Substitutions in a nanobody directed at a DNA primase

The surface covered by the starting nanobody comprised one face of a helix, a neighbouring strand and loop, and a segment near the amino terminus, together offering a nonpolar patch bordered by charged side chains. The target was a DNA primase from Intrasporangiaceae, possibly a single domain of that protein. All structures and binding effects described here were computed estimates and await confirmation by experiment.

Target sequence: MVSFRRRKDQTPTLPDDVRARLELGRGERILAAALAEGGTWVVVTMASLYAVPLAGEILARPWHLVDTGAWDHDTFTLTVTWVDGAPPQQWIFRDTMQVLVALRERVQASVVLMEELSFGPNRTARVVIRKSLADQSLHDQTVLGRGVRLDDPAVGAAVTDARARLREQVGLD

Starting nanobody (VHH, 114 residues): QVQLVETGGGLVQPGGSLRLSCTASGFTSSKDIMTWYRQAPGKQRELVAVISPDGSYINYTDSVRGRFTISRDNTKNMVYLQMNSLKPEDTAVYYCNVFFSDSWGQGTQVTVSS

Folding the sequences together gives this model.
Amino acid sequence: MVSFRRRKDQTPTLPDDVRARLELGRGERILAAALAEGGTWVVVTMASLYAVPLAGEILARPWHLVDTGAWDHDTFTLTVTWVDGAPPQQWIFRDTMQVLVALRERVQASVVLMEELSFGPNRTARVVIRKSLADQSLHDQTVLGRGVRLDDPAVGAAVTDARARLREQVGLD
Amino acid sequence: QVQLVETGGGLVQPGGSLRLSCTASGFTSSKDIMTWYRQAPGKQRELVAVISPDGSYINYTDSVRGRFTISRDNTKNMVYLQMNSLKPEDTAVYYCNVFFSDSWGQGTQVTVSS
Repeated sequence: MVSFRRRKDQTPTLPDDVRARLELGRGERILAAALAEGGTWVVVTMASLYAVPLAGEILARPWHLVDTGAWDHDTFTLTVTWVDGAPPQQWIFRDTMQVLVALRERVQASVVLMEELSFGPNRTARVVIRKSLADQSLHDQTVLGRGVRLDDPAVGAAVTDARARLREQVGLD
Repeated sequence: QVQLVETGGGLVQPGGSLRLSCTASGFTSSKDIMTWYRQAPGKQRELVAVISPDGSYINYTDSVRGRFTISRDNTKNMVYLQMNSLKPEDTAVYYCNVFFSDSWGQGTQVTVSS
């Protein structure tokens, strides 16, 4: 893990009631947190990304299920995409650089191997081996771009071949 | 066609200084969070410094804090890394990049040896 020193008074500030709602287990440390517009706290821990709204369900995603992030400076919007293809999550932040840095580092740390496949302009897939940052278990994953379907025989064959190559490189069956 | 070109590397004695430059072509970098990474032989690429679009947030990895300074000139679409008090362990290929990009240029070699 890359260590970036915070300013002296910049331990992650998270209200006690929000922290209590997370019910973090032993050894799961908060690396960064920021309040998004609308009252949601976005929290980066060693093992997972959390979003804690004012009311309702907490979003919790282990880092190996987070695909990537993107930052739009014109709108102050963080977009996070998911390995499973669920709709992207967006948050608007006034000051979120600590969250952005921690998020990028955690996502990068989760990637072991990756191969990108192209099936035409803007038609891609990524075959990835990620590790859980909680227990180091390995997970092979396929992230399909827009308009790319596994039931297309060319796509299915390419993905199967790429998965086999990457699994062999890391010693998976 | 997005391209980032790193320049300013070279051979320098311990305690010396170098200034690296990053020129963006094919896009305007002024709205992006910009970074410097480095990769020593046999090691993984590591983040060295980060700067926000308006320059209001700057941070460094601990091993370079106080010796390196990241800066940017948005009117020239350039990012810089001033490296002072260089040590042999700073020897690496240095890369600039847009914060969330996984596409890397050629980098510029920095070698610190007596």

Residues were numbered sequentially along each chain, not by an antibody convention. Every substitution was made in the binder, and each variant was compared with the working design, the best obtained up to that point.

1. The V50I, Y57F and F99Y variant was predicted to bind far more weakly than the starting design. In CDR2, Val50 had only grazed target Phe4, Met97 and Val101, while Tyr57 lay against Met97. In CDR3, Phe99 had rested on target Leu100, Val101 and Arg104, with a backbone hydrogen bond to the arginine. A hydroxyl added at 99 may have suited this largely nonpolar site poorly, but the variant gave no reliable pose in which to examine its contacts.

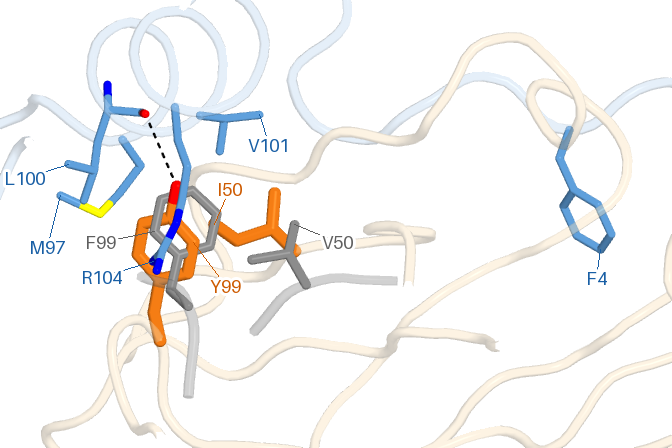
F99Y and V50I near target Phe4, Met97, Leu100, Val101 and Arg104, with old side chains in gray, new ones in orange and target residues in blue. Here and below, any dashes link polar atoms that lie close in one sampled model; only those that persist from model to model count as bonds in the text.

2. For I33G with D102H, the direction of predicted binding was sharply downward. Ile33 of CDR1 had packed against target Trp71 and Met97, and Asp102 of CDR3 had formed a salt bridge with target Arg104. Glycine removed the nonpolar side chain and histidine the negative charge. No dependable complex emerged, and the two effects could not be separated.

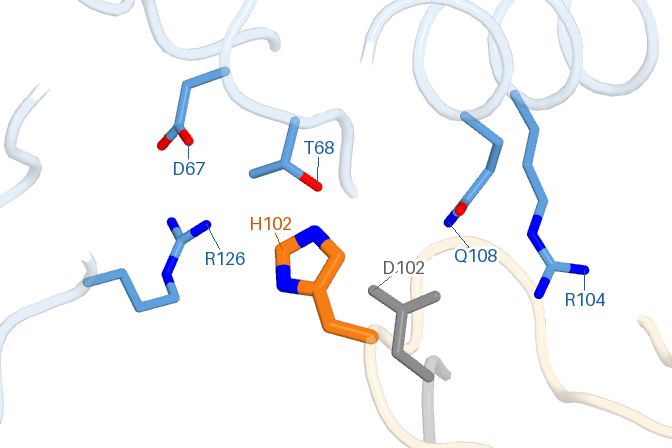
D102H near target Asp67, Thr68, Arg104, Gln108 and Arg126.

3. With K31Q and S52A, the binder was expected to grip the target much less well. Lys31 of CDR1 had formed a salt bridge with target Asp74, and Ser52 of CDR2 had touched target Met97. The new contacts could not be established, although neutral glutamine would forfeit the charge pairing, which possibly mattered more than the loss of the serine hydroxyl.

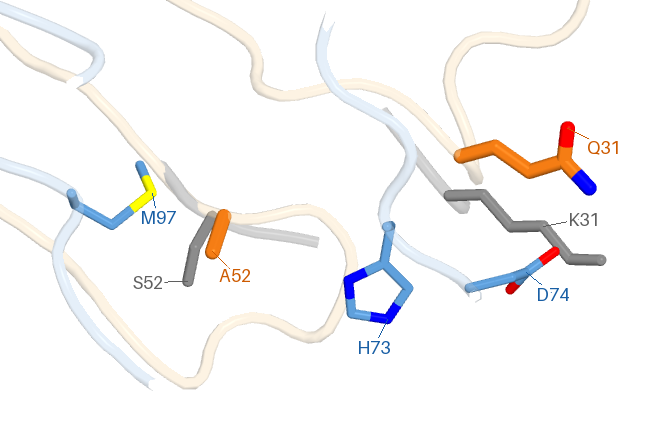
K31Q and S52A near target His73, Asp74 and Met97.

4. The N59R and F100H variant was modelled as a far weaker binder. Asn59 of CDR2 had lain against target Phe4, and Phe100 of CDR3 against target Gly69, Ala70, Trp71 and Arg104. Histidine, being smaller and more polar, was plausibly a poor match for the surface between strand and helix, while Arg59 may have brought positive charge towards target Arg5. The placement of the binder was too uncertain to check either idea.

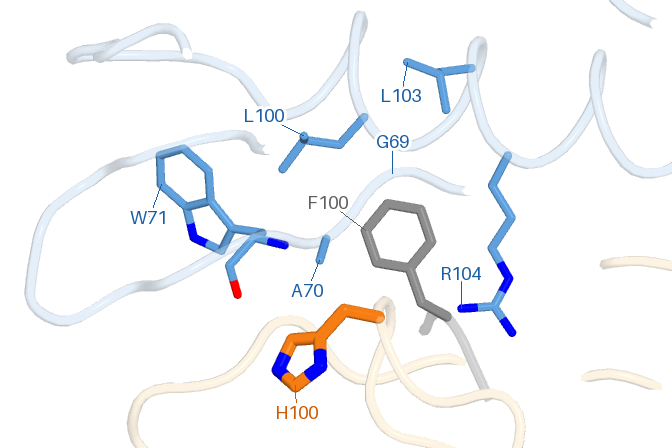
F100H near target Gly69, Ala70, Trp71, Leu100, Leu103 and Arg104.

5. Together, I33M, V50E and N59Y sent predicted binding steeply down. They altered the residues facing target Trp71, Met97, Val101 and Phe4, and left no well-defined pose. Glutamate at 50 was a reasonable suspect, since burying a carboxylate among nonpolar side chains is costly, but it was not tested alone.

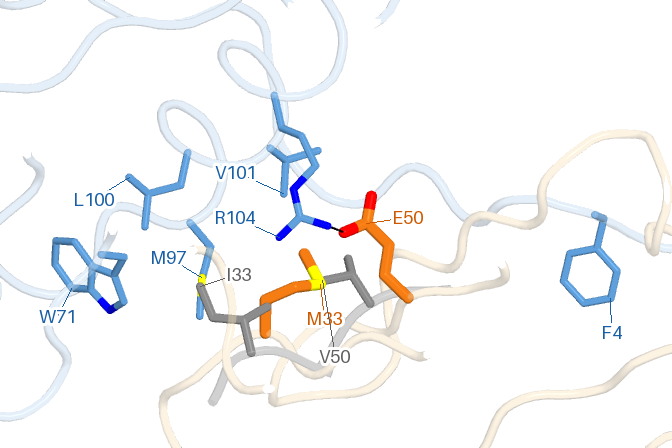
I33M and V50E near target Phe4, Trp71, Met97, Leu100, Val101 and Arg104.

6. Carrying K31P, Y57S and D102I, the binder had a much poorer predicted hold on the target. The substitutions removed the charges that had paired with target Asp74 and Arg104, along with the ring that had covered Met97. Proline may also have constrained CDR1. With no credible complex, the loss could not be apportioned.

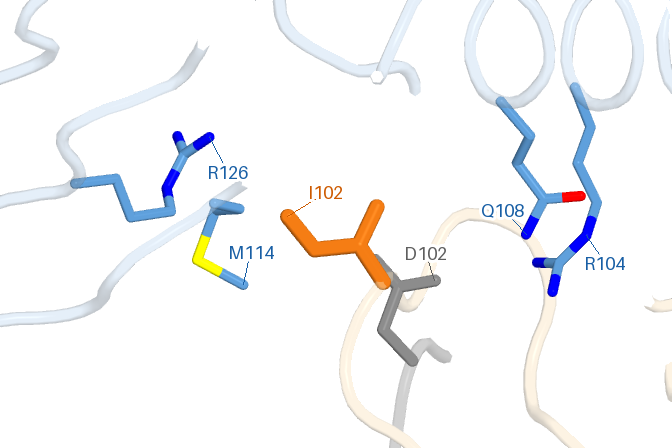
D102I near target Arg104, Gln108, Met114 and Arg126.

7. The Y57R and F99Y variant was expected to show far weaker binding than the working design. Arginine put a charge where an aromatic ring had met target Met97, and tyrosine again added a hydroxyl near target Leu100 and Val101. Either might have disturbed the nonpolar packing, and the binder could not be placed with any certainty.

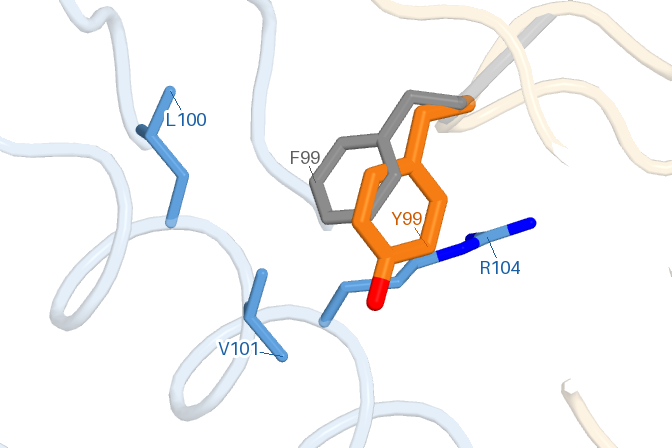
F99Y near target Leu100, Val101 and Arg104, with the variant laid onto the earlier design's pose.

8. For P53V, N59L and F99Y, the computed trend in binding was strongly downward. Pro53 of CDR2 had touched target His73 and may have helped shape its loop, while Asn59 had met target Phe4. Again the pose was unresolved. Tyr99 recurring in poor variants suggested that it was unfavourable, although it was always accompanied by other changes.

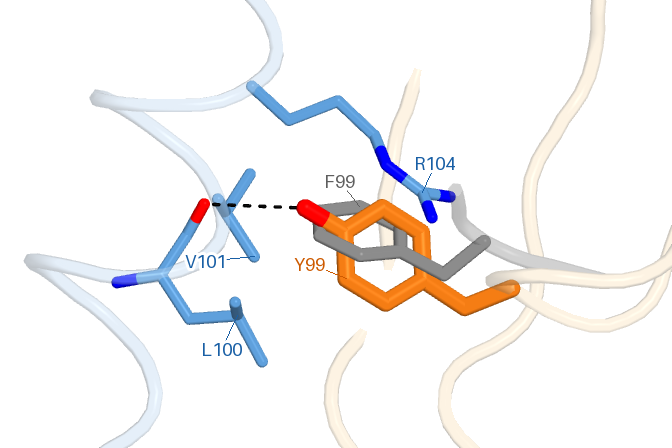
F99Y near target Leu100, Val101 and Arg104.

9. With K31D, S52P and D102E, the modelled grip was much worse. Aspartate at 31 would face the like charge of target Asp74, and proline could have distorted CDR2 beside target Met97. Glutamate preserved the charge that had paired with target Arg104, but on a longer side chain. These explanations remained conjectural because no reliable arrangement was found.

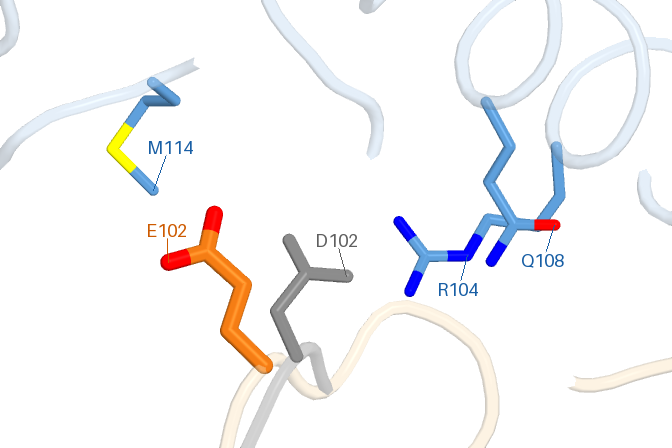
D102E near target Arg104, Gln108 and Met114, with the variant laid onto the earlier design's pose.

10. The N59Y, F99L and D102T variant was predicted to bind far more strongly and became the working design. Leu99 still packed on target Leu100 and Arg104, but lacked the earlier contact with Val101 and the backbone hydrogen bond. Neither Tyr59 nor Thr102 touched the target consistently, so the Phe4 contact at 59 and the salt bridge at 102 were lost. The binder shifted: Val50 settled against target Val101, framework Leu47 moved from target Phe4 to Glu105, and framework Arg45 gained a backbone hydrogen bond to target Gln108. The smaller leucine may have let the binder seat better along the helix, though no substitution could be credited individually.

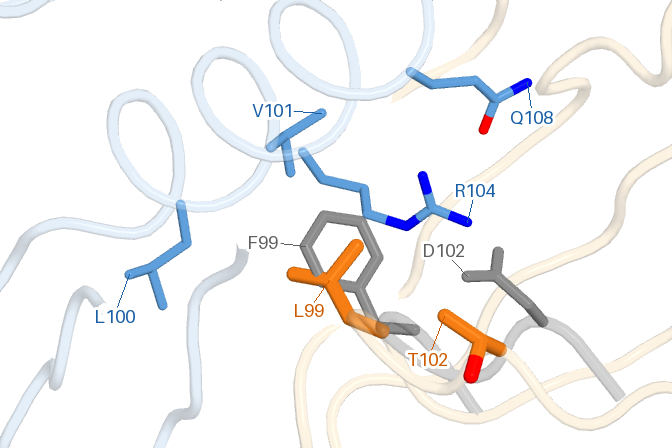
F99L and D102T near target Leu100, Val101, Arg104 and Gln108.

11. S52L, L99Y and F100W moved predicted binding far below that of the new working design. In that design, binder Phe100 lay among target Gly69, Ala70, Trp71, Leu100, Leu103 and Arg104, with Leu99 alongside on the helix and Ser52 against target Met97. All three replacements were bulkier, so crowding was plausible, but no trustworthy pose was available to show it.

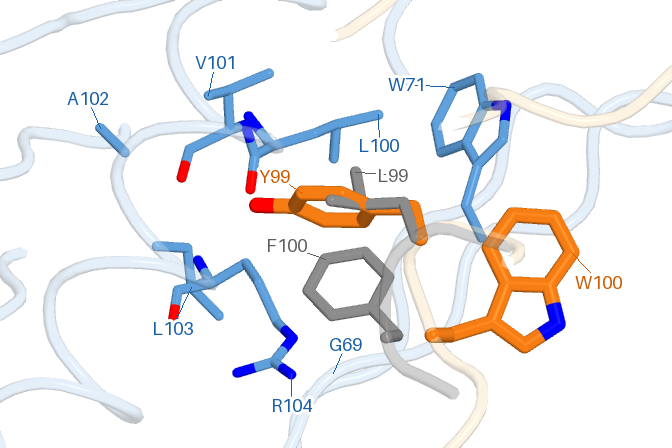
F100W and L99Y near target Trp71, Leu100, Val101, Leu103 and Arg104, with the variant laid onto the earlier design's pose.

12. With S52L, L99I and F100P, the binder was expected to hold the target far less firmly, and its position was undefined. Proline removed the ring that had bridged the target's strand and helix, and isoleucine branched closer to the backbone than leucine. Leu52, shared with the preceding variant, could equally have contributed to both losses.

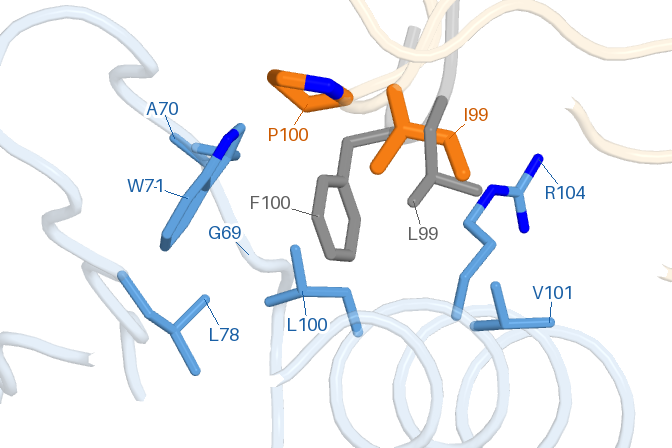
F100P and L99I near target Gly69, Ala70, Trp71, Leu100 and Arg104, with the variant laid onto the earlier design's pose.

13. The K31R and I33G variant showed much weaker predicted binding. Arg31 kept the salt bridge with target Asp74 and added a backbone hydrogen bond to His73, whereas Gly33 lost the packing on target Trp71 and Met97, merely brushing His73 and Met97. The pose shifted, separating binder Leu47 from target Glu105 and binder Pro53 from His73. New contacts of binder Gln44, Leu47 and Tyr59 with target Val111, Gln108 and Val101, respectively, evidently did not compensate. Removal of the isoleucine side chain seemed the likelier cause, consistent with variant 2.

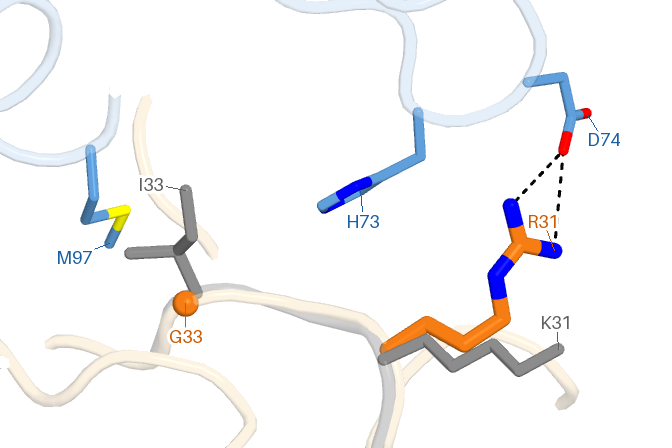
K31R and I33G near target His73, Asp74 and Met97, with the old binder laid onto the new pose.

14. For I33R, Y57F and L99S, computed binding fell steeply. Arginine introduced a charge beside target Trp71 and Met97, serine withdrew nonpolar bulk from target Leu100, and phenylalanine removed the hydroxyl from a ring that had met target Met97 and Gln98. The nonpolar centre of the interface was probably compromised, although no firm pose was obtained.

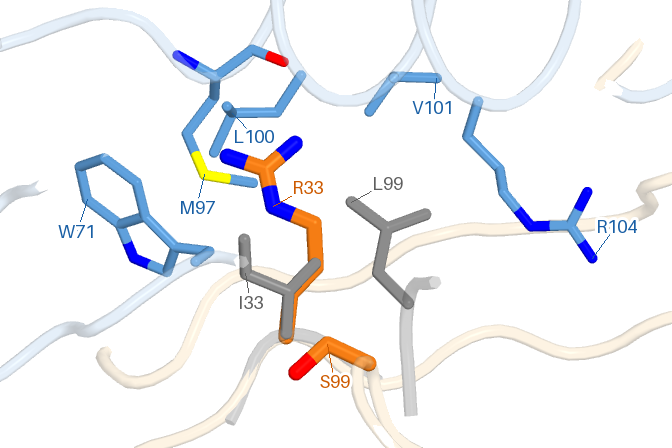
I33R and L99S near target Trp71, Met97, Leu100, Val101 and Arg104, with the variant laid onto the earlier design's pose.

15. With T28S and Y59N, the binder was predicted to grip the target better, and this variant became the working design. Position 28 in CDR1 made no persistent target contact as either threonine or serine. The restored Asn59 packed on target Phe4, which Tyr59 had not done. This offered the simplest explanation, though an indirect effect of Ser28 was not excluded. It also suggested that variant 10 had improved despite N59Y.

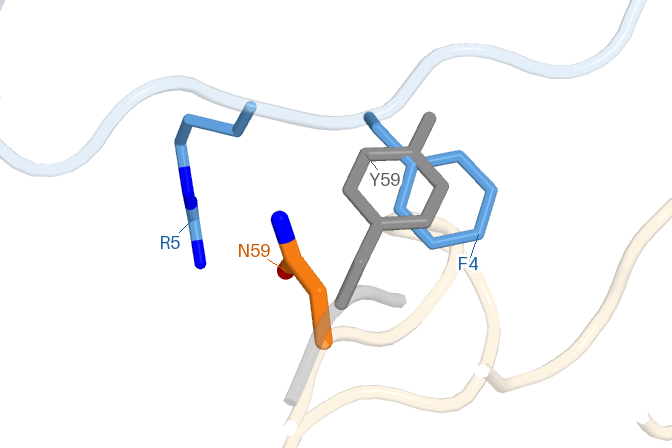
Y59N near target Phe4 and Arg5.

16. The S28A, P53D and L99F variant was expected to bind far more weakly than the working design. Position 28 had lacked stable target contacts, but aspartate replaced the proline resting on target His73, and phenylalanine enlarged the side chain facing target Leu100 and Arg104. No convincing complex resulted. Since Phe99 had supported a pose in the starting design, it could not simply be held responsible.

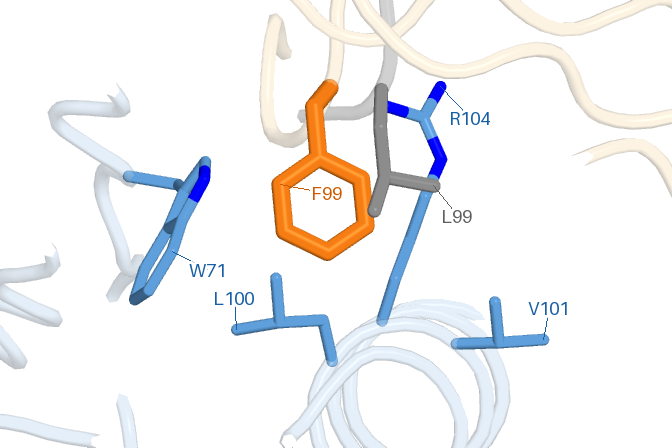
L99F near target Trp71, Leu100, Val101 and Arg104.

The best design overall was variant 15, which differed from the start by T28S, F99L and D102T. Its interface was modelled with confidence, and its predicted binding was far stronger than that of the starting nanobody.

Final sequence: QVQLVETGGGLVQPGGSLRLSCTASGFSSSKDIMTWYRQAPGKQRELVAVISPDGSYINYTDSVRGRFTISRDNTKNMVYLQMNSLKPEDTAVYYCNVLFSTSWGQGTQVTVSS

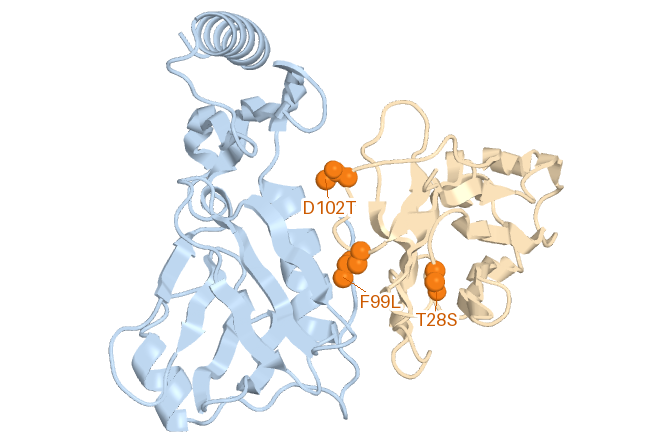
The final complex, with the target in pale blue, the binder in pale orange and side chains differing from the start as orange spheres.

Taken together, the predictions favoured a closely fitting nonpolar centre: binder Leu99 against target Leu100 and Arg104, Phe100 between the strand and helix, Ile33 on Trp71 and Met97, and Val50 on Val101. Around it, they favoured keeping small Ser52 and aromatic Tyr57 at target Met97, Pro53 at His73, Asn59 at Phe4, and a positive charge at 31 opposite Asp74. The framework also contributed, with Tyr37 and Leu47 meeting target Glu105, Arg45 meeting Gln108 and Asp62 pairing with Arg5. A salt bridge from position 102 to target Arg104 appeared dispensable, as neutral threonine served in the best design. Because substitutions were always combined, the cautions were provisional, but the predictions argued against tyrosine at 99, replacement of Phe100, glycine at 33, bulk at 52 and charged side chains facing the nonpolar patch.